Designing a minibinder against a GNAT family acetyltransferase

A proline stood out at the binding site, on a helical stretch of the target where several of the binder's leucines gathered. The target was a GNAT family acetyltransferase from Actinomycetes, and the binder was a 72-residue miniprotein. All structures and binding effects described here were computed rather than measured.

Target sequence: MTTIDTPRLHLRPWNDTDAAELYELARDPRIGMLCGWKPFEHIDDAHQALSTVLATPDSYAVTLASTGEIVGSIALRIDTDSPEATVADIGYWIGAPHWGNGYATEAGHAIIDRARELGVETIILKYFDGNDASRRVSEKLGFAWQSREEDVEYPLIGKRLTVHRTELVLARR

Starting binder: MERERERERVREIFERLLRAVLGGRPPPSPEDAELYQLVRALLMYYGGVGLEEAFRKVERRVRRLRRERRRR

Modelled complex:
């Protein structure tokens, strides 16, 4: 199991014992609606996420190194079903109480370094139109805007949204 | 034509699994468990995967699984 340290953060695998902390953060509708999933309504939603989407390789709880408090989530996903297995995407969110501290950018740099270690050649980061915080994070991390796609359906929140796609091409070593 | 028929069959599988996930129901059968969990994970993932992208990822998984079965 991989862990990653940054000056303020400790990125670690999720554990089922994280369910209560995860639920308290993920029940905030401001997070899920920016990420395309329905705010958690029961702790069972947290257990379900911990057993599925959060149980994949390189999916991390973003914790404060000083206290161990969970402040968010970040994942690097490589589609191993694709001949483009050198392309990955980053998905992340920071809990609303922890916004404005630069945690997304700090964790993002760490995940980019991890992607290089894994042989990833291109990282994708997407954000919804109007999500200025994620746009700024993408810019700080060096992602270049590539395209937008209109009328993308997100069934869990019952919306069609415009999605911006950005890319970071990683240098060969 | 063969590619189009294959895609149509995969879309039927995807739509069946999608209805189960959205309805909060378990996988329709034990054979569907892997694809069901993939569909659920894609819909719950961090906002980067819309419905058509979810279908494309499922389609790629089905193709890989079929290649693996042929190799035995």
């Amino acid at each position: 199991m991989t862990t990653i340290d940054t000056p303020r953060l400790h990125l670690r695998p999720w554990n089922d014992t994280d369910a209560a902390e995860l639920y308290e953060l993920a029940r905030d509708p401001r997070i899920g609606m920016l990420c395309g999933w329905k705010p958690f309504e029961h702790i069972d939603d947290a257990h379900q996420a911990l057993s599925t989407v959060l149980a994949t390789p390189d999916s991390y709880a973003v914790t404060l190194a000083s206290t161990g408090e969970i402040v968010g989530s970040i994942a690097l996903r490589i589609d191993t079903d694709s001949p483009e297995a050198t392309v990955a995407d980053i998905g992340y969110w920071i809990g609303a109480p922890h916004w404005g501290n630069g945690y997304a950018t700090e964790a993002g740099h760490a995940i980019i370094d991890r992607a290089r270690e894994l042989g990833v050649e291109t990282i994708i980061l997407k954000y919804f139109d109007g999500n200025d915080a994620s746009r700024r994070v993408s810019e700080k991390l060096g992602f270049a805007w590539q395209s937008r796609e209109e009328d993308v359906e997100y069934p869990l929140i019952g919306k069609r949204l415009t999605v911006h796609r950005t890319e970071l091409v990683l240098a060969r070593r | 034509m063969e590619r189009e028929r294959e895609r149509e069959r995969v879309r039927e599988i995807f739509e069946r699994l999608l209805r189960a996930v959205l309805g909060g129901r378990p996988p329709p059968s034990p054979e569907d468990a892997e694809l069901y969990q993939l569909v659920r994970a894609l819909l719950m993932y961090y906002g980067g995967v819309g419905l058509e992208e979810a279908f494309r990822k499922v389609e790629r998984r089905v193709r890989r699984l079929r290649r693996e079965r042929r190799r035995r």

At the start, the binder's L22, L43 and L51 lay against that proline, P155. Its second helix ran along the target helix bearing Q48 and V53, the following loop reached the target's strands, and its third helix faced the target's acidic D79 and D81. Each mutant was made from, and compared with, the best design so far, called the working design.

Mutant 1. The first replacements were A41E and Y45W. In the binder's second helix, A41 had touched target V53, while Y45 in the loop had rested on target V53 and R77. The double mutant was predicted to bind more strongly than the starting binder and became the working design. E41 lay against target T52, and W45 spread over target A75, R77, D89, I90 and G91. The broad indole plausibly covered these strands better, although this mutant alone could not apportion the credit.

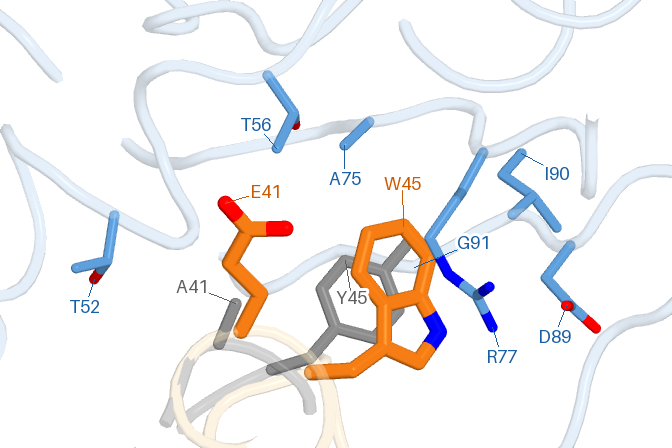
Y45W and A41E near target T52, A75, R77 and D89, with old side chains gray, new ones orange and target residues blue. Dashes in these pictures mark polar contacts in a single prediction; a bond that most other predictions lack is treated as absent in the text.

Mutant 2. E41I replaced the new glutamate, which had touched only target T52. The result was a probable improvement in binding, and it was kept. I41 contacted target T52, V53 and T56, while binder R40 lost a hydrogen bond to target Q48 but reached T52. A branched hydrocarbon likely suited these methyl-bearing side chains better than a carboxylate did.

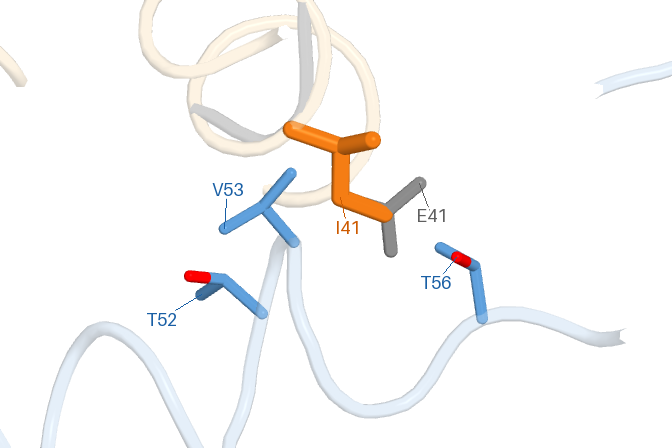
E41I with target T52, V53 and T56.

Mutant 3. L51K altered the binder's third helix, where the leucine had leaned on target E153 and P155 and made a backbone-to-backbone hydrogen bond with E153. L51K improved predicted binding and was carried forward. Lysine preserved all these contacts, and binder L18 joined in against P155. A positive charge near E153 may have helped, though no salt bridge appeared.

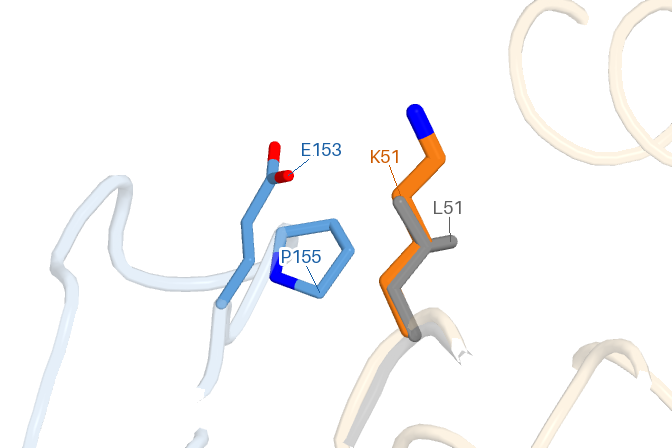
L51K with target E153 and P155.

Mutant 4. G47S came together with R64E. The binder's loop residue G47 had hydrogen-bonded to target C35 through their backbones, and R64, in the third helix, had formed a salt bridge with target D81. With both in place, the binder was expected to hold the target about as before, so neither was kept. S47 retained the C35 bond, touched target F128 and added hydrogen bonds to target Y154 and the backbone of K126. E64 made no lasting contact, while binder K57 and R60 paired with D81. Gains and losses may have cancelled, or both replacements may have mattered little.

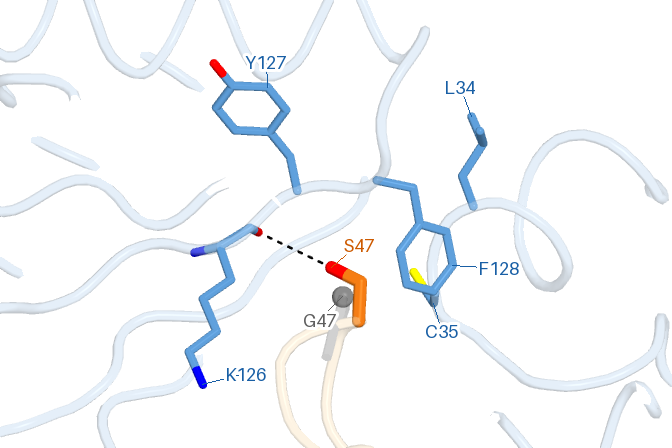
G47S with target C35, K126 and F128.

Mutant 5. Y46F removed a hydroxyl from the binder's loop. The tyrosine had hydrogen-bonded to target S73 and nestled among target L54, I74, A75 and G91 through W93. Predicted binding was on par with that of the working design, which stayed unchanged. Phenylalanine kept the same neighbors and added target C35, so the lost hydrogen bond apparently brought little net benefit.

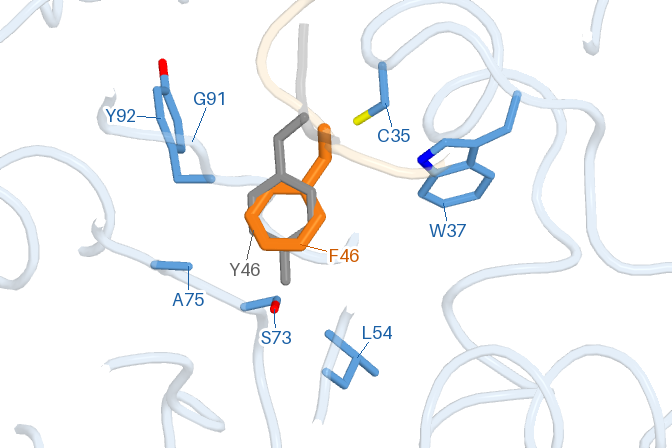
Y46F with target C35, L54, S73, A75 and Y92.

Mutant 6. W45Y restored the original residue where the binder's tryptophan had covered target A75, R77 and D89 through G91. This meant a probable impairment of binding, and W45 stayed. Tyrosine touched target V53, A75 and R77 but no longer reached D89, I90 or G91, and binder G48 lost a backbone hydrogen bond to target K126. This single replacement isolated the value of tryptophan, whose larger ring system seemed to bridge the strands better.

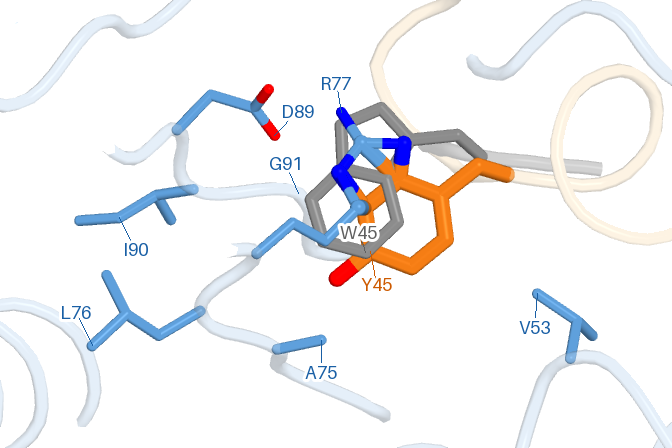
W45Y with target V53, A75, R77, D89 and G91.

Mutant 7. R60T replaced an arginine of the binder's third helix that had formed a salt bridge with target D79. R60T had no clear effect on computed binding and was set aside. Threonine rested against target D81 and S82 instead. Either this made up for the lost charge pair, or that pair had contributed little.

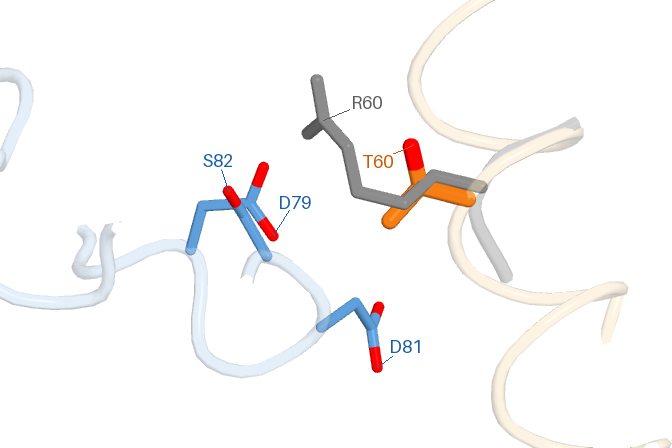
R60T with target D79, D81 and S82.

Mutant 8. K57Y changed a lysine of the same helix that had sat near the like charge of target R77. With tyrosine there, the binder was predicted to bind much as before, and K57 remained. Y57 hydrogen-bonded to target R77 and D89 and lay against R77 and D79. These attractive-looking contacts did not explain the unchanged outcome.

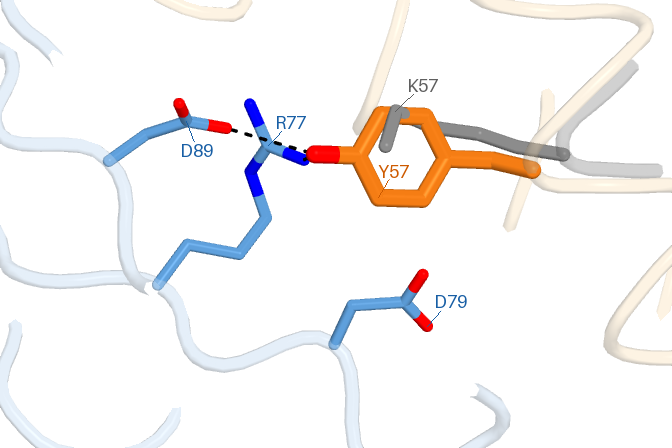
K57Y with target R77, D79 and D89.

Mutant 9. G50L added a side chain to the binder's loop, where glycine had only grazed target V152, E153 and Y154. Predicted binding was far weaker than that of the working design, and the mutant was dropped. No reliable pose emerged, so its contacts were unknown. Leucine may have crowded the target strand, or the loop may have needed a backbone shape most accessible to glycine.

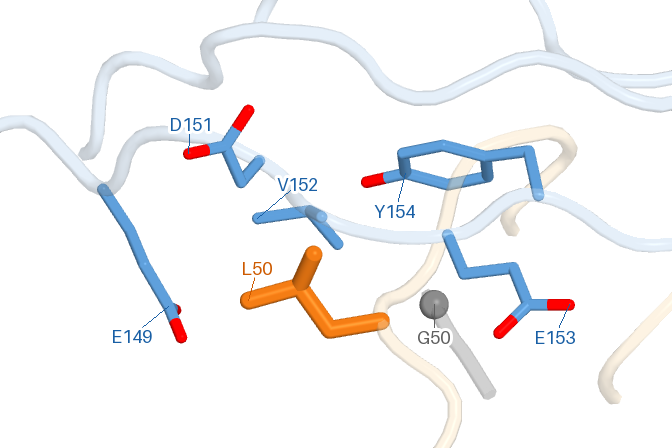
G50L, laid onto the earlier design's pose, with target V152, E153 and Y154.

Mutant 10. Q37V altered the binder's second helix, where glutamine had touched target T52 and hydrogen-bonded to the backbone of target S51. For binding it was a probable wash, and Q37 stayed. Valine found no steady partner, while binder R40 regained its hydrogen bond to target Q48. The glutamine's contacts thus seemed dispensable or easily compensated.

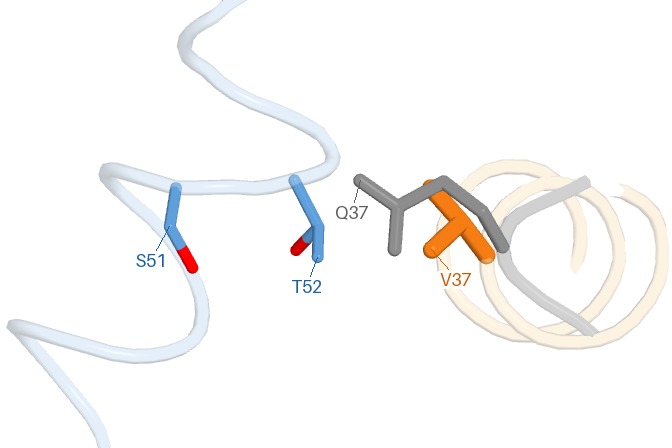
Q37V with target S51 and T52.

Mutant 11. K57W returned to the binder lysine beside target R77. K57W sharply weakened predicted binding and was discarded. The complex could not be modelled with confidence. Since tyrosine had been tolerated, neither aromatic character nor loss of charge was a sufficient explanation; the bulkier indole perhaps did not fit among the target's charged side chains.

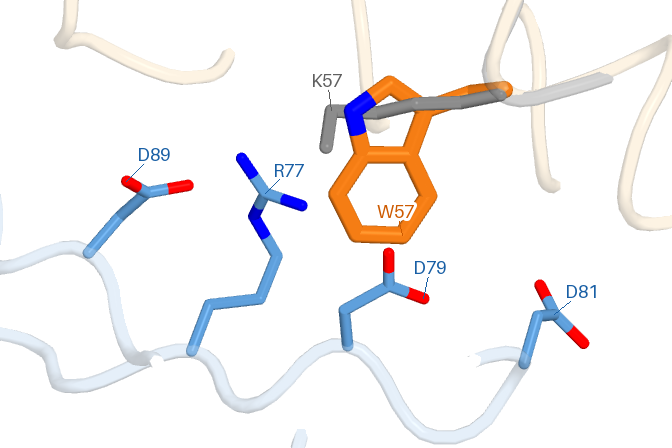
K57W, laid onto the earlier design's pose, with target R77, D79, D81 and D89.

Mutant 12. L22W was combined with W45E. In the binder's first helix, L22 had touched target P155 and L156, while W45 had covered the strands around target R77 and D89. With both replacements, the binder was expected to bind far more loosely, and neither was kept. No trustworthy pose was found. Trading the indole for a carboxylate near D89 was a plausible cause, given mutant 6, but crowding by W22 could also have been responsible.

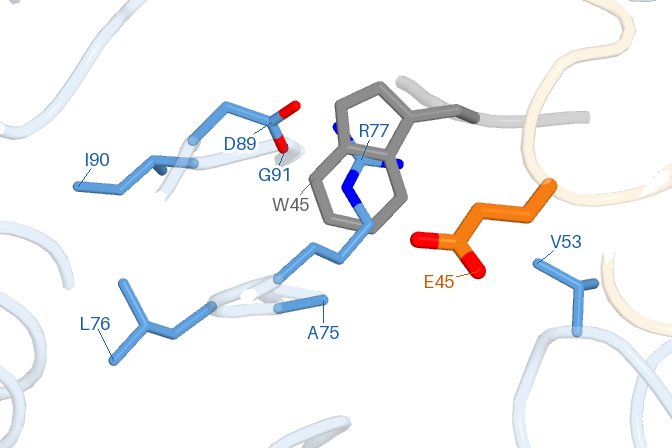
W45E with target A75, R77, D89, I90 and G91.

Mutant 13. R40A shortened an arginine of the binder's second helix that had rested on target Q48. Computed binding was much weaker than that of the working design, so R40 stayed. Alanine made no steady contact, and binder M44 and Y46 lost touch with target F40 and I74, respectively. A long side chain may have helped seat the helix, though these modest changes hardly accounted for so large a drop.

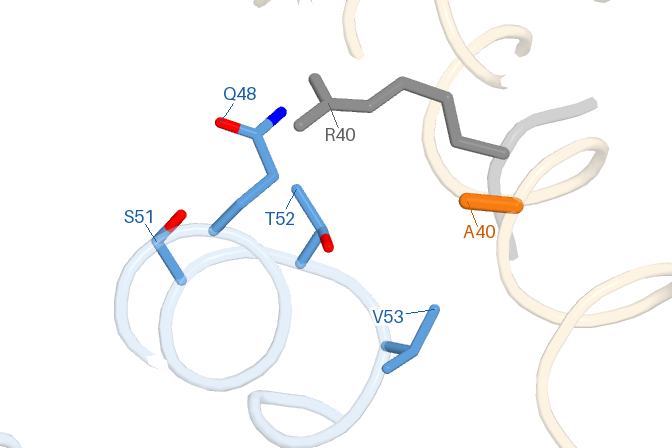
R40A with target Q48, S51, T52 and V53.

Mutant 14. Y46S removed the ring that the binder's loop had set among target L54, S73 through A75 and G91 through W93. It was a probable improvement in binding and became the working design. Serine touched target C35, G91 and Y92 and formed a new hydrogen bond with target W37, although binder G47 lost its backbone bond to C35. As tyrosine and phenylalanine had fared alike, the site seemed to prefer a small polar group, perhaps because either ring was a tight fit.

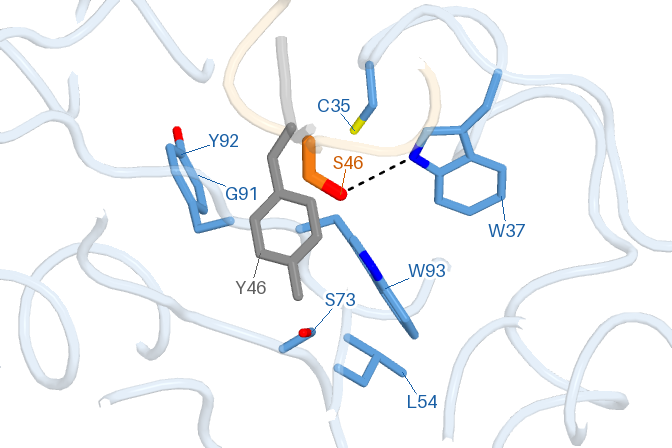
Y46S with target C35, W37, S73, G91 and Y92.

Mutant 15. R61N replaced an arginine of the binder's third helix that had lain against target D81 in a salt bridge. R61N weakened predicted binding and was not retained. Asparagine made no lasting contact, and binder M44 slipped away from target W37 and L156. The short, neutral amide probably lacked both the reach and the charge to engage D81.

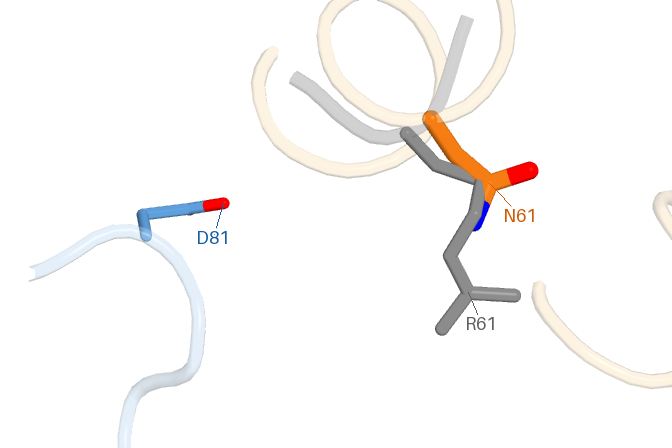
R61N with target D81.

Mutant 16. R40F and M44T both changed the binder's second helix. R40 had touched target Q48, and M44 had reached target W37, F40, V53 and L156. With the pair installed, the binder was predicted to bind about as before, and the working design stood. The new phenylalanine lay on target Q48 and T52, whereas threonine kept only V53. Set beside R40A, this suggested that bulk mattered more than charge at binder position 40, though a gain there could have masked a loss at 44.

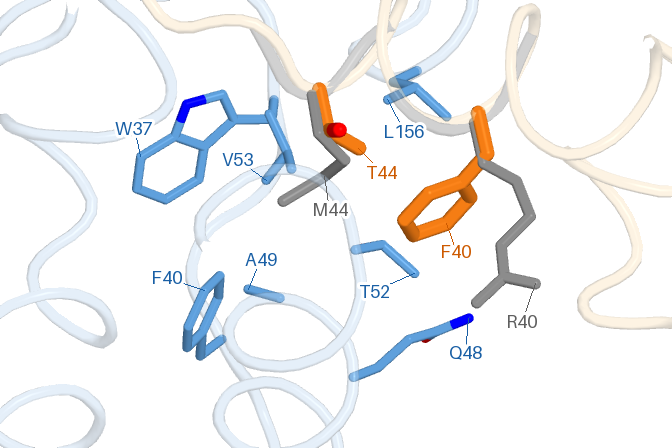
R40F and M44T with target W37, F40, Q48, T52, V53 and L156.

The best design overall was mutant 14, which differed from the start by A41I, Y45W, Y46S and L51K. Its modelled interface was confident, and it was predicted to bind far better than the starting binder.

Final binder: MERERERERVREIFERLLRAVLGGRPPPSPEDAELYQLVRILLMWSGGVGKEEAFRKVERRVRRLRRERRRR

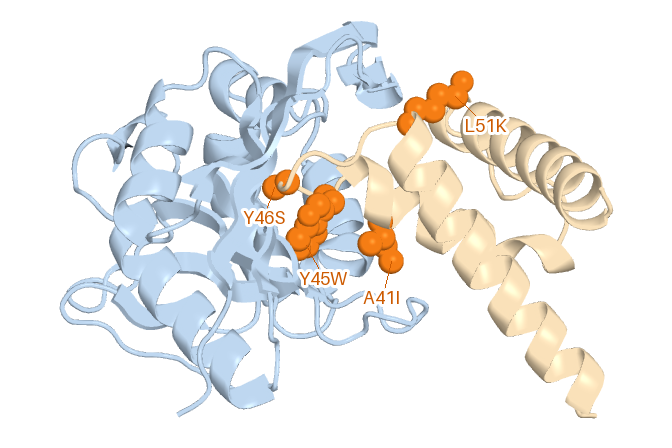
The whole final complex, with the target pale blue, the binder pale orange and side chains that differ from the start as orange spheres.

For this target, the predictions favored tryptophan at binder position 45, across the strands bearing target R77 and D89, and a small polar serine at 46, beside target W37. They favored isoleucine at 41 against target T52, V53 and T56, a large side chain at 40 against target Q48, lysine at 51 beside target E153, and arginine at 61 for target D81. Binder leucines 18, 22 and 43 supplied the nonpolar cover for target P155, while binder positions 37 and 60 tolerated the replacements tried. The predictions argued against leucine in place of the binder's G50, tryptophan at 57, alanine at 40, asparagine at 61, a return to tyrosine at 45, and the pairing of L22W with W45E.